# Side-chain changes in a minibinder against a DUF177 domain

The target is a DUF177 domain-containing protein from Saprospirales.

Target sequence: MKLRCAENSVRLRVSRSDLDRLDLEGRVQDRVGLPDGGSLVFALYLTEEAVDYQVHWRENTLSVGLPAAAGRSWIATDEVGLEERLPLPGGGALHLLVEKDFPCKHQPEVDRADTFTELAEKIQREE

Starting binder sequence: GDYVNAILQKGKLWFRDYDDVSHVIAEEDILLEEKKKGFYNLYRRDKNGVFQYVLFVEVNVIDQ

Here is the predicted structure of the unmutated complex.
Amino acid sequence: MKLRCAENSVRLRVSRSDLDRLDLEGRVQDRVGLPDGGSLVFALYLTEEAVDYQVHWRENTLSVGLPAAAGRSWIATDEVGLEERLPLPGGGALHLLVEKDFPCKHQPEVDRADTFTELAEKIQREE
Amino acid sequence: GDYVNAILQKGKLWFRDYDDVSHVIAEEDILLEEKKKGFYNLYRRDKNGVFQYVLFVEVNVIDQ
């Protein structure tokens, strides 16, 4: 799973194996270990507790919560991703983006078995 | 030419640029100029309403 933060946004890109773990366990996470012994954890999870998307920072963990109905639909279909703008205290919004990792031609070194090739590539064979 | 893969789904264009940054842009804010079947010059509306060239894309349309 890849995390990018820029311009008041949180963006998660999930591999096929990340999405399978989200489906099976309701949560997937990754960890970046640091030289001082600390770590950054970022996670994606399904929640039955809320109707809204959630983003939390707690205990060195950035957690992104999807309403279970939206998350299960995204997992089960060819929907590329989910996009929301979450209001901030004091004004403005967090731009939240969660997307399936589809291959791109300019990145030929992708693990095709762990990417969503069917989203980016037309099936040209009718054999 | 060089190009990126793009997905048009539910009125939004999804693609990654050459810096591996993901973009999602509403269809009303883009313009696709077809150069050959399935391949387009992508333009995006800037803050002044002017369409600016972004990159060359192969578009896969996914019906939802």

All structures and binding outcomes described here are computational predictions, and none comes from an assay.

## D20->A

The change D20->A is predicted to destabilize the complex relative to the starting design, which remains the template, the best design so far. In the binder's third strand, D20 forms a salt bridge with target R13 and backbone hydrogen bonds with R4 and R13. Alanine keeps only the backbone bond to R13, and binder W14 also loses contact with target E99. The likely cost is the removal of a negative charge beside these arginines.

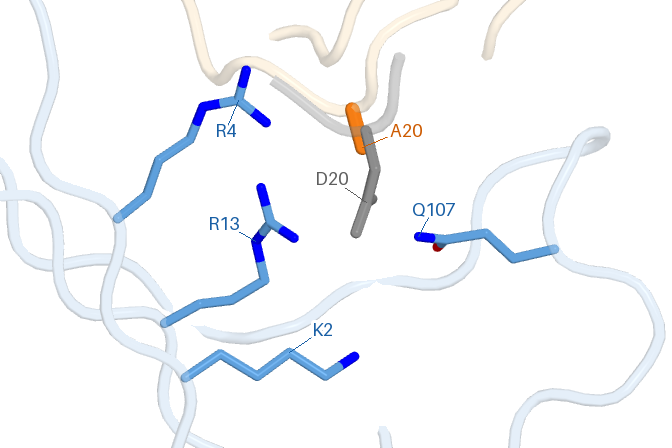
D20->A near target K2, R4, R13 and Q107, with the old side chain in gray, the new one in orange and target residues in blue. Here and below, any dashes link polar atoms that lie close in one sampled model; some don't hold up in repeat predictions, and the text doesn't count them.

## V21->I

The V21->I variant is expected to bind about as tightly as the template and is not retained. At this third-strand position, valine rests against target R4, whereas isoleucine rests against R11. Binder D20 gains a salt bridge with R4 and binder V24 reaches target L97, but the rearrangement brings no evident net benefit.

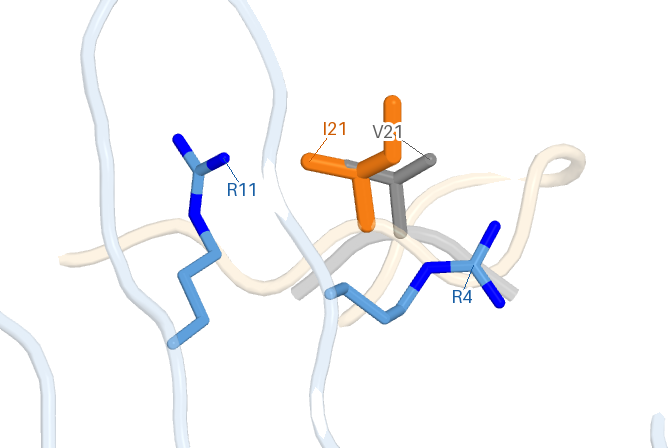
V21->I with target R4 and R11.

## Y18->F

Modelling Y18->F suggests unchanged binding, so the template keeps its tyrosine. Either ring lies against target H106 from this binder loop position, which implies that the hydroxyl contributes little.

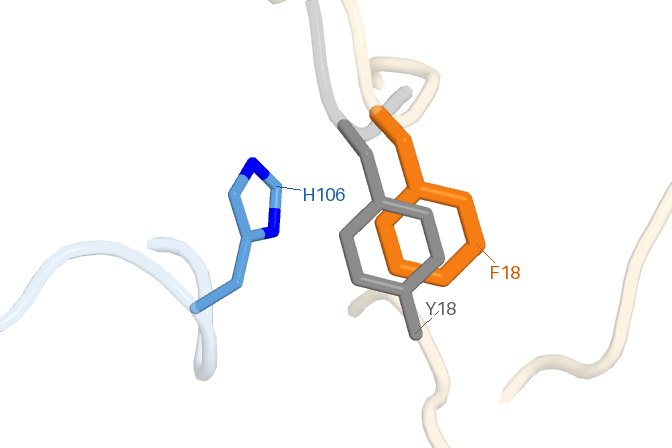
Y18->F beside target H106.

## N5->H

With N5->H, predicted binding drops, and the change is discarded. N5, in the binder's first strand, hydrogen-bonds to the backbone of target K105 and touches A120. Histidine preserves the A120 contact but loses the bond. Although it is also polar, its ring probably cannot place a bonding group where the smaller amide does.

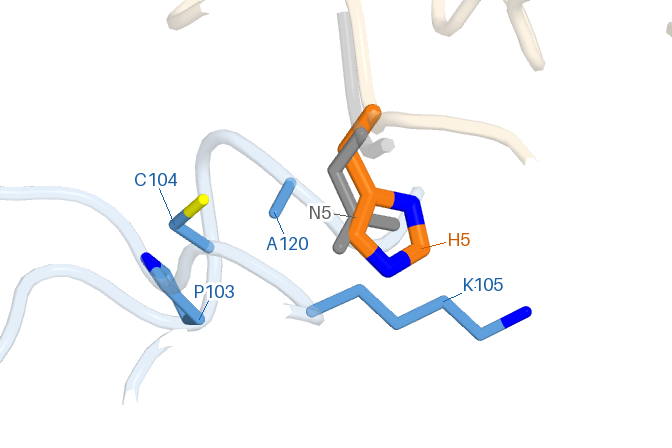
N5->H with target P103, C104, K105 and A120.

## V21->D

The calculations indicate that V21->D favors complex formation, and this variant becomes the template. Where valine offers only nonpolar contact with target R4, aspartate forms a salt bridge. Binder V24 also reaches target L97, but it does so in both V21->I and N5->H without improving the outcome. Charge complementarity with the arginine-bearing target strands is therefore the more plausible explanation.

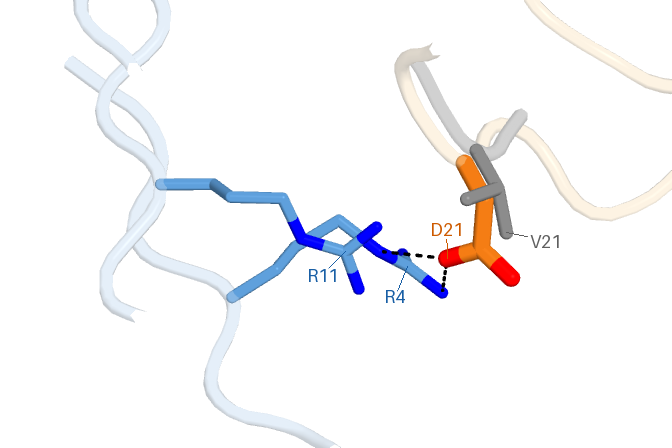
V21->D with target R4 and R11.

## V4->T

Upon V4->T, the complex is predicted to form more readily, and the template now carries V21->D/V4->T. In the binder's first strand, valine grazes target H106, and threonine only brushes C104 and H106. Elsewhere, binder W14 gains contact with target L82, and binder D20 with H106 and Q107. Threonine is similar in shape to valine but more polar, and its own faint contacts do not explain the gain, which may be indirect.

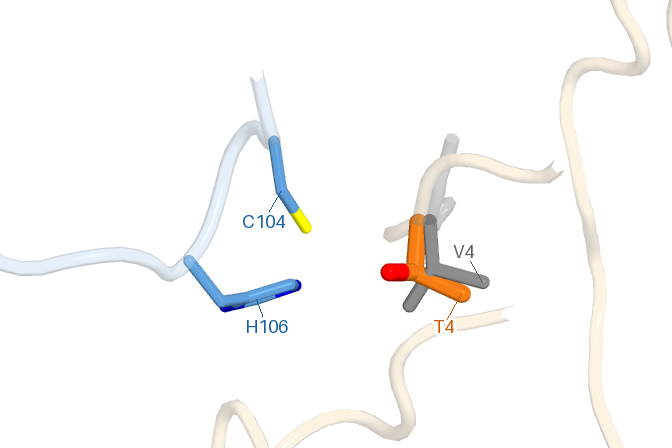
V4->T with target C104 and H106.

## R16->Q

R16->Q is predicted to destabilize the complex severely and is rejected. From the binder's second strand, R16 forms salt bridges with target E99 and D101, hydrogen-bonds to the backbone of K100 and F102, and lies against R13, F102 and C104. Glutamine retains only the interactions with F102 and C104, and binder N5 loses its bond to target K105. Arginine's reach and charge appear to suit this acidic patch, despite the like charge of target R13 nearby.

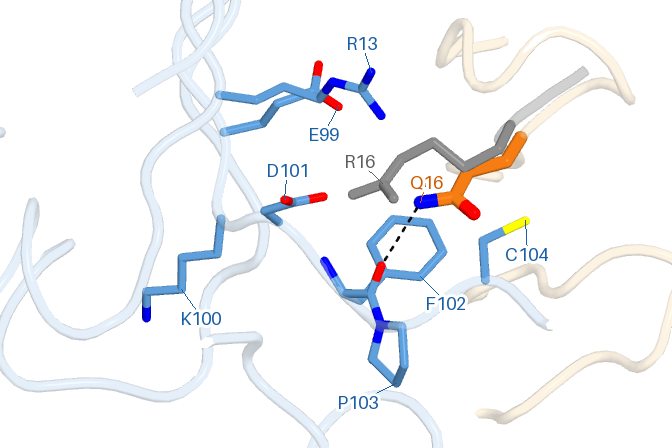
R16->Q with target R13, E99, K100, D101, F102, P103 and C104.

## N5->L

The N5->L variant is expected to bind far less tightly than the template, so asparagine stays. Leucine contacts target F102 and A120 but gives up the C104 contact and cannot hydrogen-bond to the K105 backbone. Binder D2 and Y3 also lose polar links to target K105 and H106, respectively. Both replacements at position 5 forfeit the same hydrogen bond, suggesting that it helps hold the first strand against this target loop.

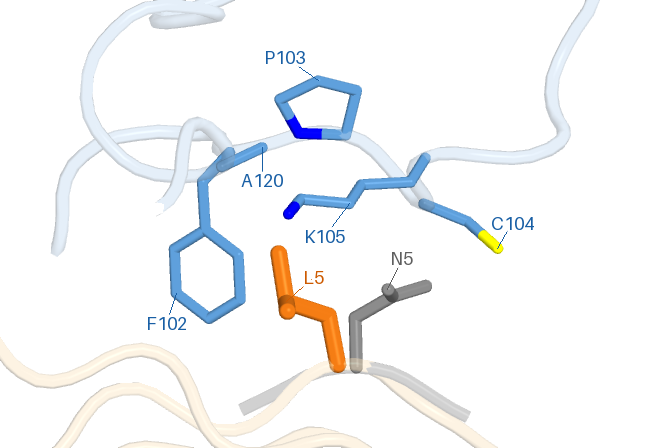
N5->L with target F102, P103, C104, K105 and A120.

## D17->K

Modelling D17->K suggests much poorer binding, and the template is unchanged. D17, in the binder's second strand, only skims target H106, and lysine finds no lasting partner, so direct contacts do not account for so large a loss. However, binder R16 loses its bond to the target K100 backbone, and binder D20 leaves H106. Reversing the charge may unsettle these neighbors on a target surface that already carries many basic residues.

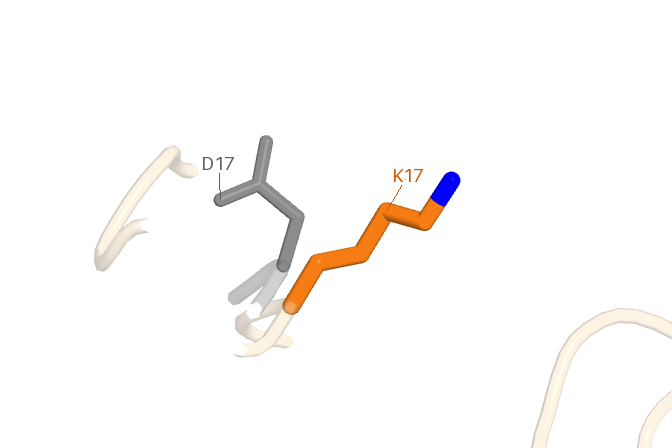
D17->K, with no target residue close enough to be drawn.

## Y3->L

Given Y3->L, predicted binding falls sharply, and the variant is set aside. Y3, in the binder's first strand, lies against target K105 and makes a backbone hydrogen bond with H106. Leucine still touches K105, but that bond disappears, along with the links from binder D2 to both residues and from binder Y18 to H106. The broad ring may position this end of the binder in a way that a branched aliphatic side chain cannot.

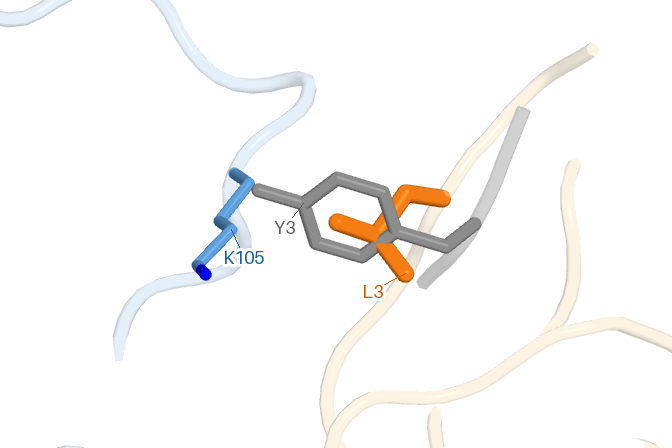
Y3->L beside target K105.

## S22->H

The calculations indicate that S22->H strongly disfavors complex formation, so it is not carried forward. S22, in the binder's third strand, hydrogen-bonds to target R13 and E99 and makes a backbone bond with R11. Histidine keeps the bonds to the arginines and spreads toward D101 and F102, but loses the bond to E99. Binder R16 also loses its salt bridge with E99. The larger ring probably crowds a polar network into which serine fits neatly.

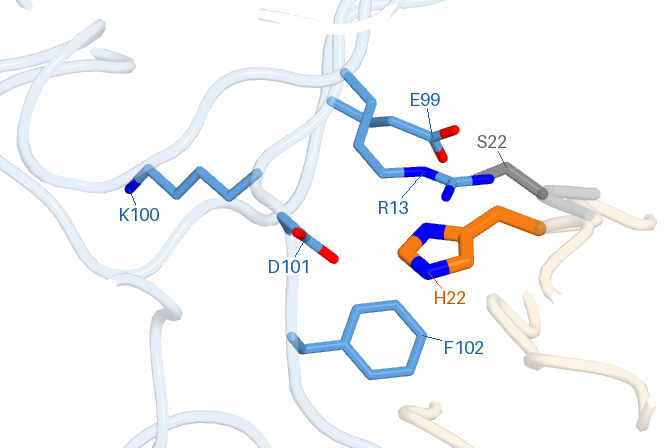
S22->H with target R13, E99, K100, D101 and F102.

## D63->E

After D63->E, the complex is predicted to form as readily as before, and the template stands. D63, in the binder's C-terminal loop, sits near the like charge of target D78, while glutamate makes only glancing contact with it. A salt bridge between binder E58 and target K122 is also lost. The charge is conserved, and side-chain length seems to matter little here.

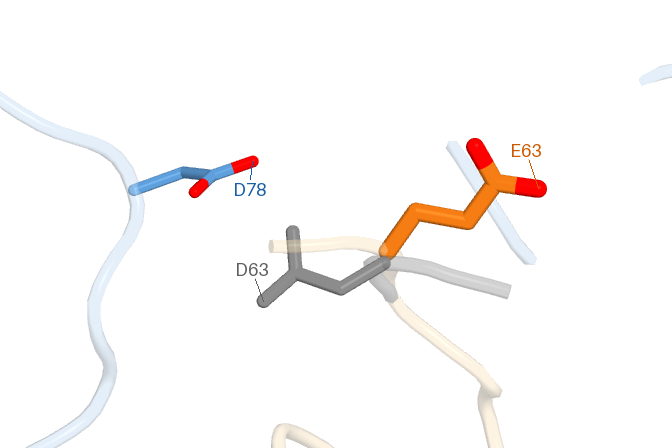
D63->E near target D78.

## N60->W

N60->W leaves the predicted stability of the complex about the same and is not adopted. In the binder's sixth strand, N60 hydrogen-bonds to the backbone of L119 in a target helix. Tryptophan instead lies against target P103, A120 and E121. The added surface contact may roughly offset the lost bond.

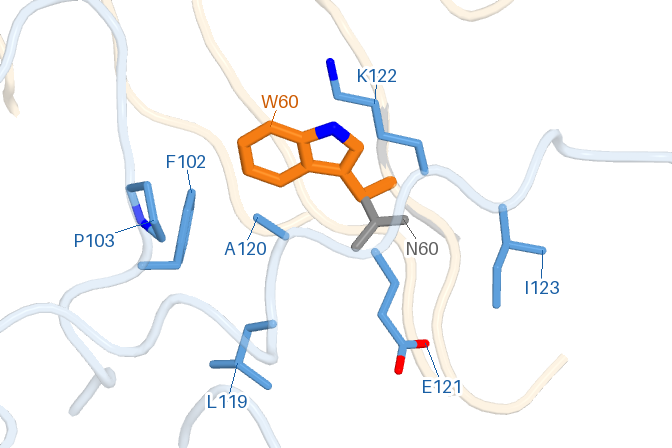
N60->W with target F102, P103, L119, A120, E121, K122 and I123.

## D2->S

The D2->S variant is expected to bind less tightly than the template and is dropped. D2, in the binder's N-terminal loop, forms a salt bridge with target K105 and a hydrogen bond with H106. Serine, shorter and uncharged, sustains neither, and binder D20 also loses contact with H106. A carboxylate appears to be a good match for this basic stretch of the target.

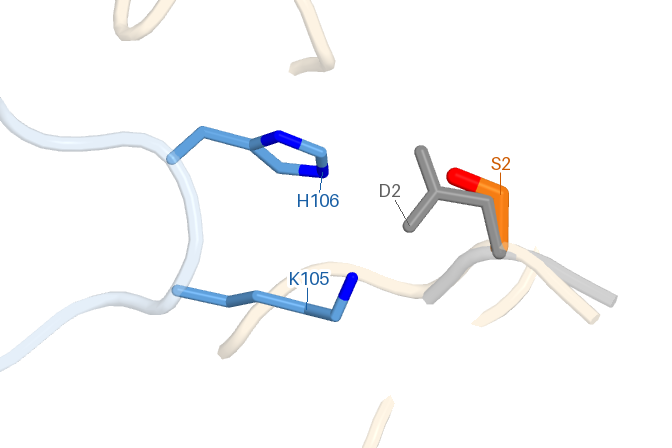
D2->S with target K105 and H106.

## Y18->N

Modelling Y18->N suggests far poorer binding, so tyrosine again stays. Asparagine makes no persistent contact with the target, leaving H106 without its neighboring ring. Binder Y3 and D20 also lose their interactions with H106, and binder R16 its bond to the target K100 backbone. Since phenylalanine is tolerated, the aromatic ring is probably what this loop position needs.

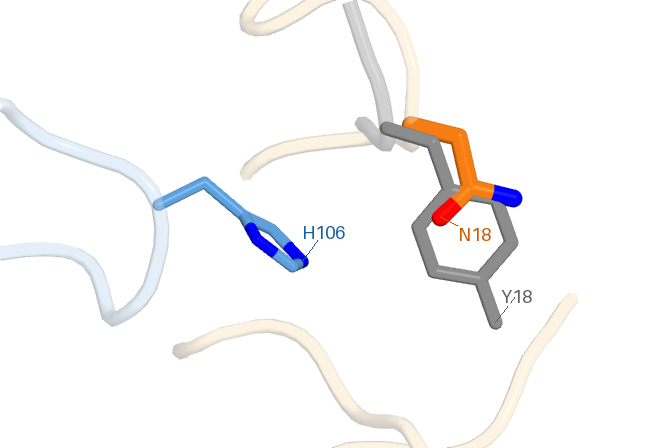
Y18->N near target H106.

## K10->L

With K10->L, predicted binding declines, and the change is rejected. In the template, K10 sits in the loop between the binder's first two strands and only brushes target E79, although the pair forms a salt bridge in the starting design. Leucine lies against E79 but offers no complementary charge. Binder K12 also loses its salt bridge with target E83, and binder W14 its contacts with L82 and E99, so the cost may be partly indirect.

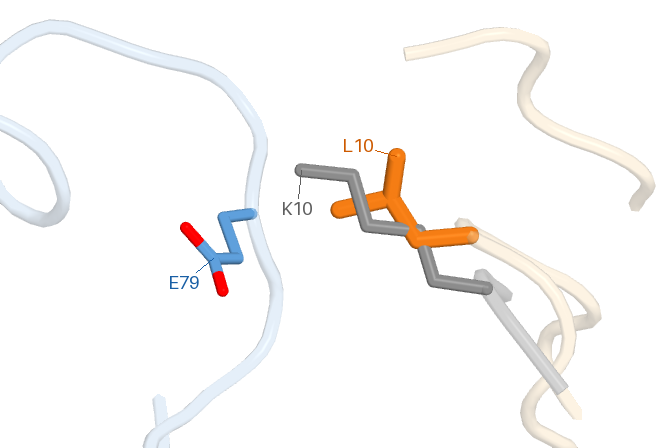
K10->L beside target E79.

## What the target favors in a binder

The best design carries V21->D/V4->T. It is predicted to bind far better than the starting design, and its interface is modelled with confidence.

Final binder sequence: GDYTNAILQKGKLWFRDYDDDSHVIAEEDILLEEKKKGFYNLYRRDKNGVFQYVLFVEVNVIDQ

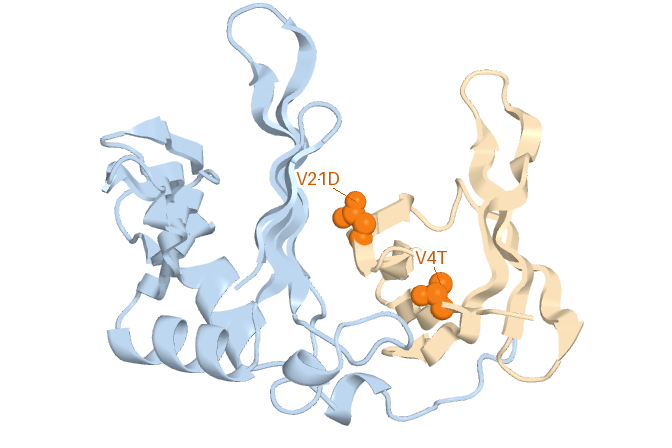
The final complex, with the target in pale blue, the binder in pale orange and the side chains that differ from the start as orange spheres.

The predictions favor matching charge patch by patch. Target R4, R11 and R13 suit acidic residues at binder positions 20 and 21, and in the final model D21 pairs with both R4 and R11. Next to them, target E99 and D101 suit the long, positive binder R16, with a small hydrogen-bonding residue such as serine at position 22.

Along the target loop from C104 to H106, the models favor aspartate at binder position 2, tyrosine at 3, asparagine at 5 and an aromatic ring at 18. Threonine at 4, lysine at 10 and aspartate at 17 are also preferred to the alternatives tried, although they make little direct contact. Binder I7 and W14 supply nonpolar contact around target V80, L97, F102 and L119, but neither is varied, so their importance is inferred from structure alone. Positions 60 and 63 tolerate the changes tried, without gain.

The predictions argue against neutralizing binder D2, K10, R16 or D20, reversing the charge at 17, removing the rings at 3 and 18, and placing bulkier side chains at 5 and 22. Added bulk improves none of these variants, and the most readily explained gain comes from placing a carboxylate beside a target arginine.